The target is SepF from Gloeothece, a bacterial cell division protein; the sequence used here may cover only one domain. The binder is a 112-residue nanobody, numbered sequentially along its chain rather than by an antibody scheme.

Target sequence: MRATQSELSVFYLSHLEEVTEVIDILRERQTVIVNLEQLNLAKTQRVIDWISGCTQAIDGQIIWLGERSFMFAPCTVKVIADESKRSYISPRVKVS

Starting nanobody: EVQLVESGGGLVQAGGSLRLSCVASGITFSDYALAWYRQPPGNERDWVATILLRTTAYADSVKGRFTVSRDNAKNTLYLQMNSLEPEDTATYYCWDDRRKIWGQGTLVTVSS

Folding the sequences together gives this model.
Amino acid sequence: MRATQSELSVFYLSHLEEVTEVIDILRERQTVIVNLEQLNLAKTQRVIDWISGCTQAIDGQIIWLGERSFMFAPCTVKVIADESKRSYISPRVKVS
Amino acid sequence: EVQLVESGGGLVQAGGSLRLSCVASGITFSDYALAWYRQPPGNERDWVATILLRTTAYADSVKGRFTVSRDNAKNTLYLQMNSLEPEDTATYYCWDDRRKIWGQGTLVTVSS
């Protein structure tokens, strides 16, 4: 596999089945952006939990980009953001 | 006109608790991300907590002490702050990510 930081996959998820492609990209230690606006509320929560769990398993990063868009990056990628506008959603187990 | 109005700030002793509220007017909070930020005196605005649906995230400095929540029926975002420390002193702002708007802020002062 060619290791390049210029490759970035963007998914506009409309079906849960597409999540496996996102997970495959993360397993190869590549960065992916997903948009969840096309999913209903229940599926949105499931996908967030699903991809976040996988990202945590590879010691990756979860960056909330706003709206229903998230970036998932491996720990080897240096993410630089405007400090005054930065927002993070870290992976975690939540009981509410 | 669209406004976010924070309230609930004040003076509290270390170890105490406060609950902040952020009420939206002119808009309805939806299933988009909402956040709390804070600006300590003389410092830049720092992220505190975010909520999207049932998913929450917190800055390391507040984990276990602060809880973010929302009440869609009241169009209100909350921040429950427990075990307050002097380092928590700041002006707290709510942020609506969909509209990219800030509230006016509410001051929290924690004395020892």

The site on SepF combines helical residues (L41, T44, Q45, I48 and D49), strand residues (I62, W64, G66 and F70) and loop residues (E67, R68, E83 and S84). It offers exposed hydrophobic side chains alongside polar and charged ones.

Every structure and every effect on binding described here comes from computation, not experiment. Each trial makes one replacement in the template, the best design so far, and is compared with it. The first template is the starting nanobody, which the modelling cannot place on SepF with confidence.

## Trial 1: D97F

D97F, in the binder's CDR3, has a negative predicted effect. A small acid gives way to a large aromatic ring, but neither version docks reliably, so no particular contact can be blamed. The template keeps D97.

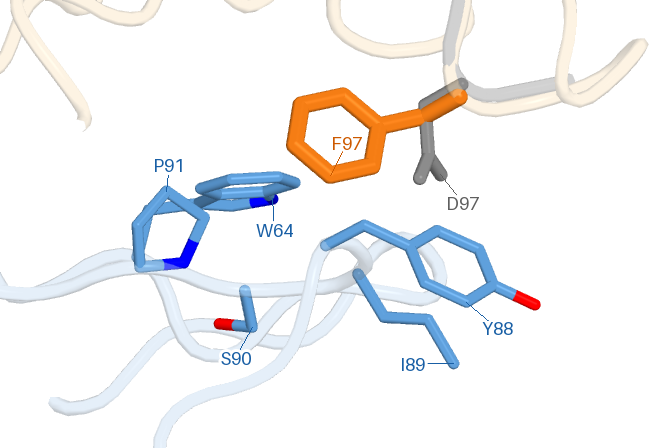
D97F near target W64, Y88, I89, S90 and P91, with the old binder laid onto the new pose; the old side chain is gray, the new one orange and the target's residues blue. Throughout, dashed lines are the polar contacts of just the one model drawn; the text follows the consensus of the predictions, so the two can differ.

## Trial 2: A33H

With A33H in CDR1, predicted affinity falls. Histidine needs much more room than alanine and brings polar atoms with it. Whether either property matters is unclear, because the binder's placement is uncertain before and after. A33 stays.

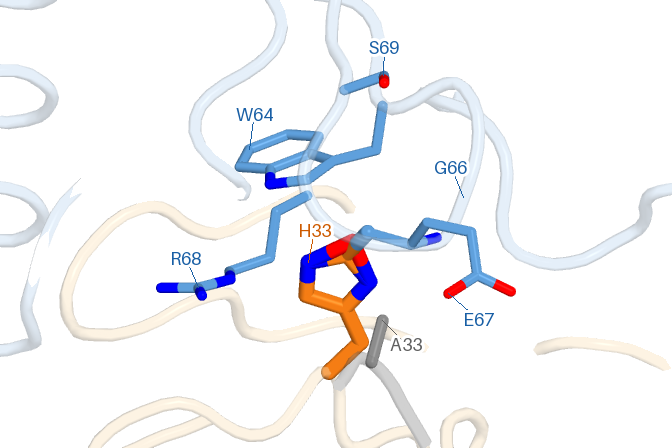
A33H shown with target W64, G66, E67, R68 and S69.

## Trial 3: T56I

The CDR2 replacement T56I leaves computed binding about level. Isoleucine keeps threonine's branched shape while trading its hydroxyl for more hydrocarbon. No dependable binding mode emerges, and the replacement is not adopted.

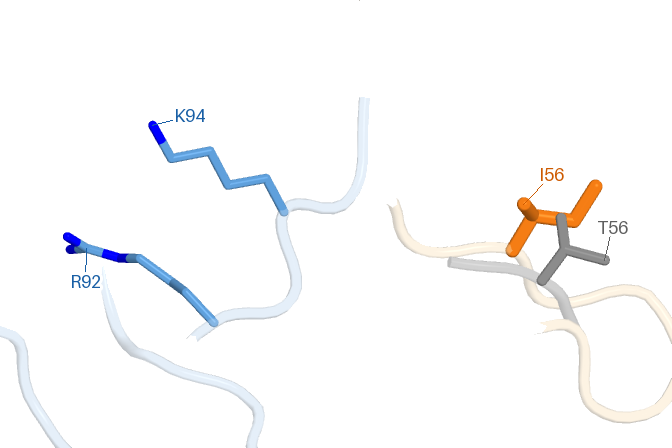
T56I shown with target R92 and K94.

## Trial 4: D97T

Computed binding goes down with D97T in CDR3. Threonine is small and polar, so phenylalanine's bulk cannot be the whole story at this position. Loss of the negative charge is common to both, though there is no reliable complex in which to examine its role. D97 remains.

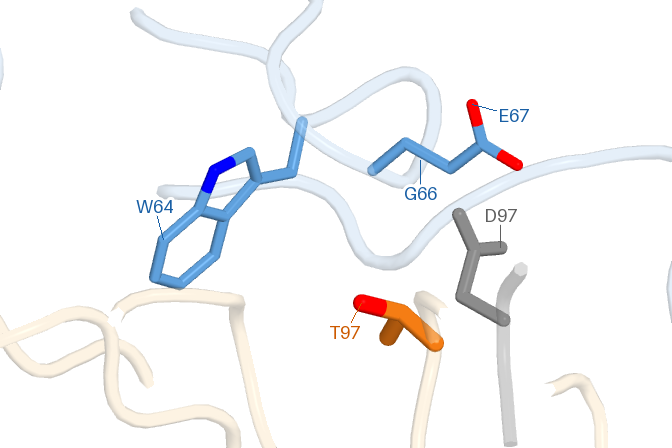
D97T shown with target W64, G66 and E67.

## Trial 5: A57D

For A57D, in CDR2, the predicted effect is negative. A methyl side chain becomes a carboxylate, which is costly to bury without a polar partner. That is only a possible cause, since both versions lack a settled position on SepF. The template is unchanged.

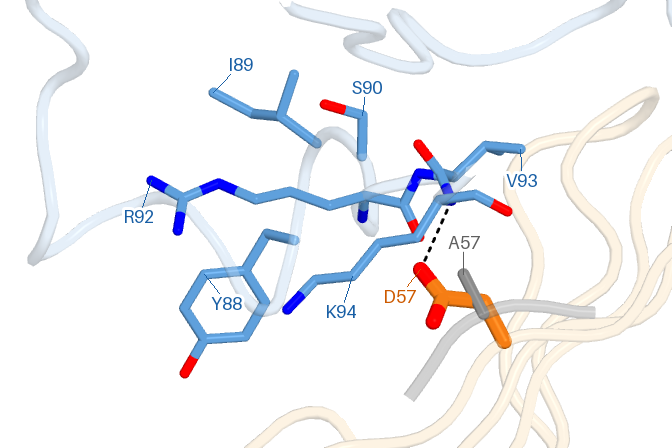
A57D shown with target Y88, I89, S90, R92, V93 and K94.

## Trial 6: D31M

Predicted affinity falls when D31M is made in CDR1. A short acid becomes a long, flexible hydrophobic side chain. Docking remains uncertain, leaving no contacts to explain the decline, and methionine is not kept.

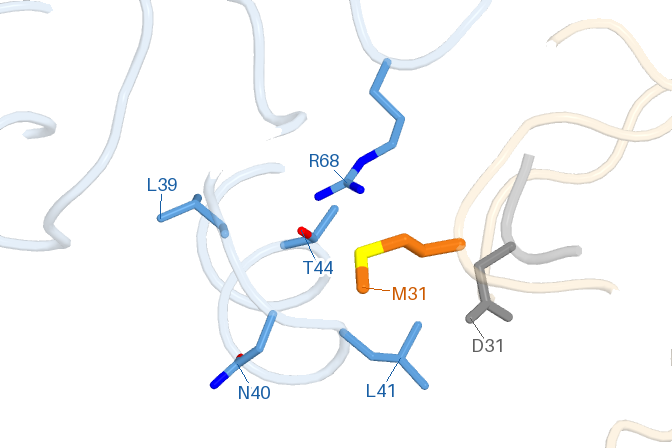
D31M shown with target L39, N40, L41, T44 and R68.

## Trial 7: Y32E

Y32E, also in CDR1, has a roughly neutral predicted effect. Exchanging an aromatic ring for an acid is a substantial chemical change, yet the binder is still not convincingly placed. The template retains Y32.

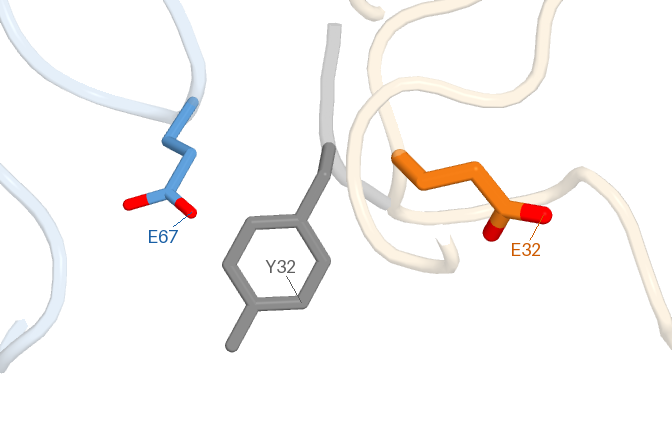
Y32E shown with target E67.

## Trial 8: L53H

L53H in CDR2 sends computed binding down. Leucine's branched hydrocarbon becomes a flat, more polar ring. With no trustworthy complex for either design, the responsible property cannot be identified. L53 stays.

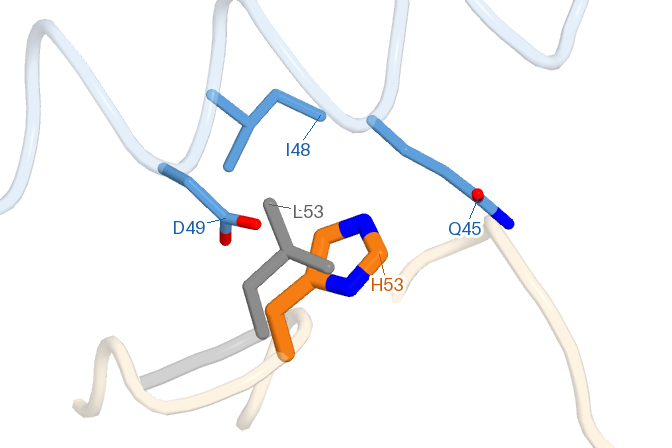
L53H near target Q45, I48 and D49, with the old binder laid onto the new pose.

## Trial 9: Y32L

Predicted affinity is essentially unchanged by Y32L in CDR1, and the binding mode stays unresolved. Tyrosine, glutamate and leucine all fare similarly here, suggesting that this side chain is not what limits the starting design. The replacement is set aside.

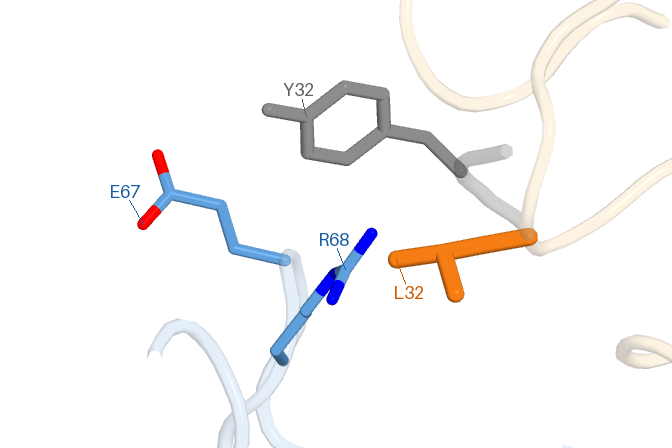
Y32L shown with target E67 and R68.

## Trial 10: D97I

The predicted effect of D97I, in CDR3, is negative. Again there is no dependable docking to interpret. Aromatic, small polar and aliphatic side chains have now all fared worse than aspartate, which suggests that the acid itself is useful. The template keeps it.

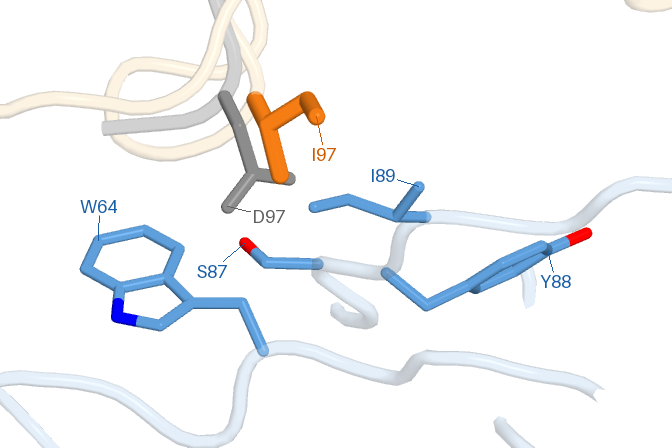
D97I near target W64, S87, Y88 and I89, with the old binder laid onto the new pose.

## Trial 11: A57L

With A57L in CDR2, predicted affinity rises sharply. The binder, previously without a reliable placement, now has a defined one, in which L57 rests against target I62, W64 and F70 on the strands.

Those residues form a hydrophobic patch, a natural partner for leucine. The likely explanation is that alanine is too short to cover the patch, whereas leucine reaches it and anchors the loop. This also fits trial 5: aspartate resembles leucine in branching, but would bring a charge to a nonpolar surface. A57L enters the template.

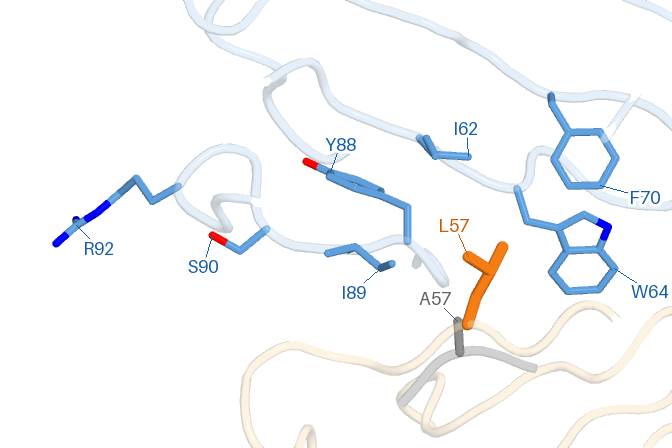
A57L shown with target I62, W64, F70, Y88, I89, S90 and R92.

## Trial 12: L53Y

Computed binding goes down steeply with L53Y in CDR2. In the template, L53 lies against T44 and Q45 on the target helix. Tyrosine keeps those contacts and extends to target L41 and I48. Elsewhere, binder W47 picks up contact with target R86, while binder R54 stops packing against target Q45.

Touching more of the target is therefore not enough. The larger ring may disturb how CDR2 sits on the helix, as the change at R54 suggests. Histidine also fared worse here, so leucine may suit this position better than a rigid ring with polar atoms. L53 is retained.

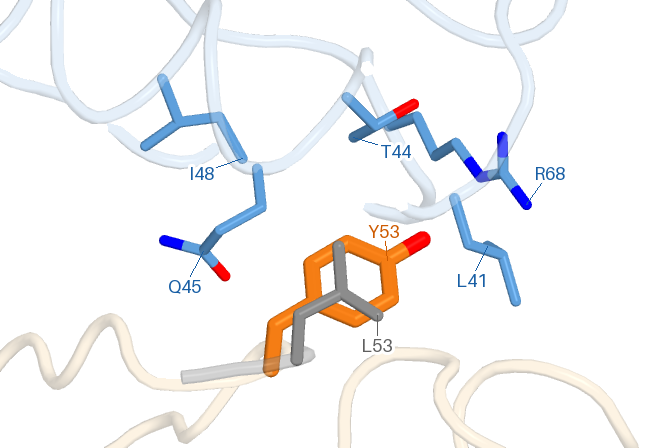
L53Y shown with target L41, T44, Q45, I48 and R68.

## Trial 13: R54I

R54I, in CDR2, has a strongly negative predicted effect. The template's R54 packs against target Q45 and forms a hydrogen bond to it through the binder's backbone. With isoleucine, the complex can no longer be modelled with confidence.

Isoleucine has the same backbone atoms, so the cause presumably lies in the side chain. Its branching near the backbone may disfavor the loop shape needed at Q45, or arginine's length and charge may suit this polar part of the helix. The trial cannot separate these possibilities. R54 stays.

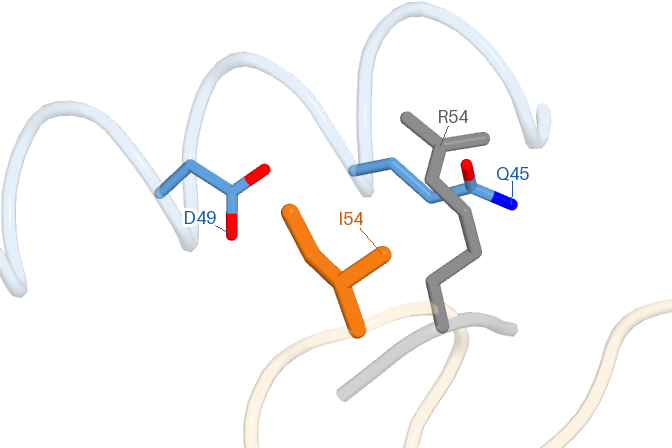
R54I shown with target Q45 and D49.

## Trial 14: F29S

F29S in CDR1 makes predicted affinity rise. Neither phenylalanine nor serine is in sustained contact with SepF at this position. The difference appears nearby, where the backbone of binder D31 gains a hydrogen bond to target R68.

The benefit therefore seems indirect. In nanobodies, a phenylalanine here often tucks into the fold and helps shape CDR1, so a small serine may let the loop settle differently against the target. F29S joins A57L in the template.

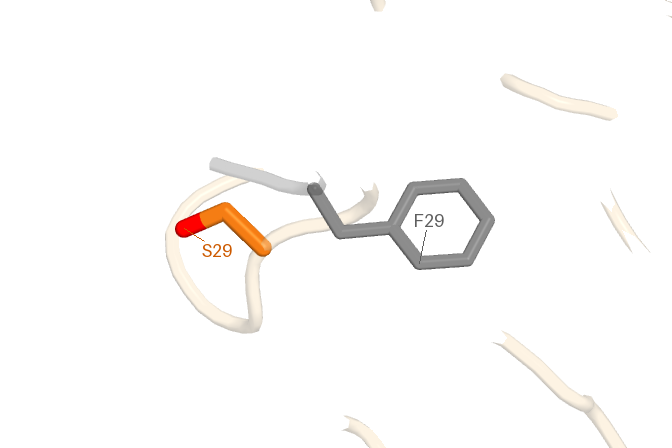
F29S, with no target residue close enough to be drawn.

## Trial 15: L52D

Predicted affinity falls with L52D in CDR2. L52 contacts the ring of target F70; aspartate gives that up, instead lying against target R68 and forming a salt bridge with it. The binder shifts as well: its D97 moves from packing against target E67 to G66, and its K100 comes against E67.

The new charge pair apparently does not repay the lost hydrophobic contact and the rearrangement. Salt bridges near solvent often contribute little, because both partners must shed water to form them. The template keeps L52.

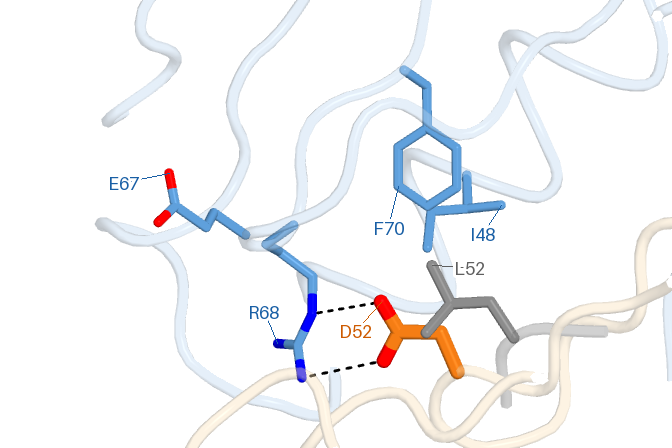
L52D shown with target I48, E67, R68 and F70.

## Trial 16: D31A

Computed binding goes up with D31A in CDR1. Like aspartate, alanine touches target L41 and hydrogen-bonds through its backbone to R68, so neither interaction needs the carboxylate. The binder shifts, and some framework contacts disappear: its E44 leaves target S84, and its W47 leaves W64 and E83.

The contacts alone do not explain the gain. One plausible reading is that a methyl group sits more comfortably beside L41 than a charge does. Methionine fared worse here in trial 6, so small size may matter too, although that comparison used a template with no settled placement. D31A is carried forward.

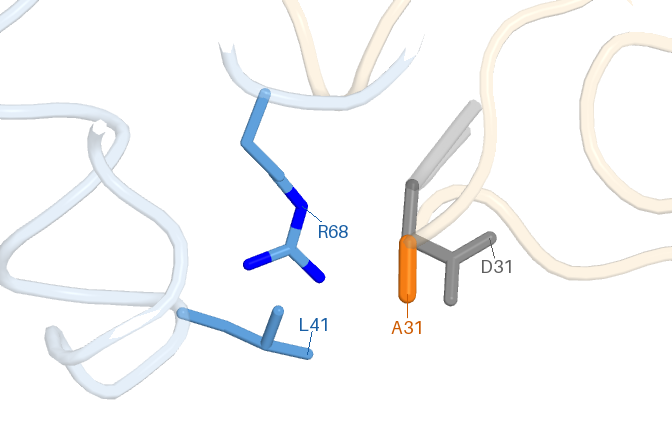
D31A shown with target L41 and R68.

## Trial 17: T55E

For T55E, in CDR2, the predicted effect is large and negative. T55 hydrogen-bonds to target Q45 and nestles against I48, a dual role that suits a compact side chain bearing both a hydroxyl and a methyl. With glutamate, the binder loses its reliable placement.

Glutamate is probably too long to reproduce that fit, and its charge may be unwelcome near hydrophobic I48 and acidic D49 on the target helix. T55 is retained.

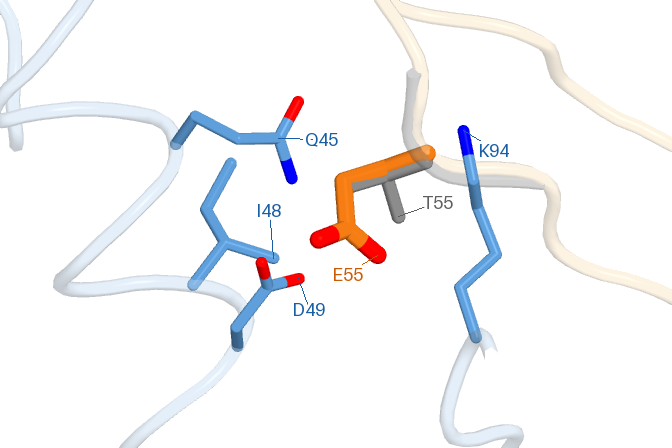
T55E near target Q45, I48, D49 and K94, with the variant laid onto the earlier design's pose.

## The resulting design

The best design overall is the template from trial 16, carrying F29S, D31A and A57L. Its predicted affinity is far above that of the starting nanobody, and its interface is modelled with confidence.

Final nanobody: EVQLVESGGGLVQAGGSLRLSCVASGITSSAYALAWYRQPPGNERDWVATILLRTTLYADSVKGRFTVSRDNAKNTLYLQMNSLEPEDTATYYCWDDRRKIWGQGTLVTVSS

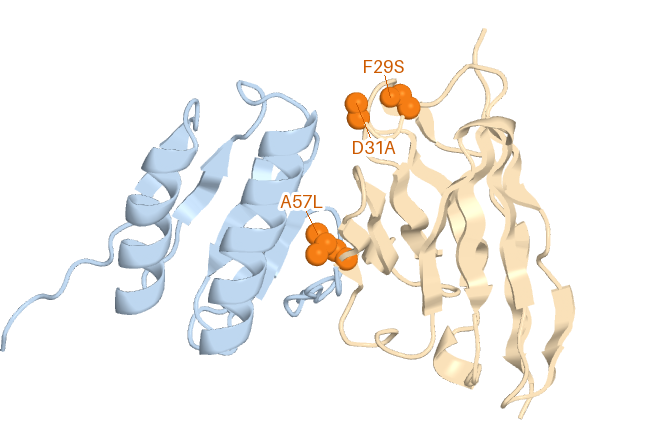
The whole final complex, with the target pale blue, the binder pale orange and the side chains that differ from the start as orange spheres.

## What SepF wants from a binder

The predictions favor hydrophobic cover for the target's strands. In the final model, binder L57 meets I62 and F70, and L52 also lies on F70; aspartate is unfavorable at both positions. Target W64 is surrounded by binder A33, A35, T50, W95 and D97. Alanine is preferred to histidine at 33, while positions 35, 50 and 95 remain untested.

Along the target helix, the predictions favor the existing CDR2 residues. L53 covers L41, T44 and Q45, the backbone of R54 bonds to Q45, and T55 pairs a hydrogen bond to Q45 with packing on I48. Rings at 53, isoleucine at 54 and glutamate at 55 are the replacements to avoid.

At the target's loop, polar interactions take over. Binder D97 hydrogen-bonds to the backbone of E67, and K100, which was never varied, forms a salt bridge with E67. Aspartate is favored over every alternative tried at 97, though only in designs without a reliable placement. In CDR1, alanine at 31 sits beside target L41 while its backbone bonds to R68, an interaction that serine at 29 seems to support from outside the interface.

Overall, the predictions favor leucines on the hydrophobic patch, a closely fitted CDR2 on the helix and small residues at 29 and 31. They do not favor adding bulk simply to touch more surface, or trading hydrophobic packing for a salt bridge.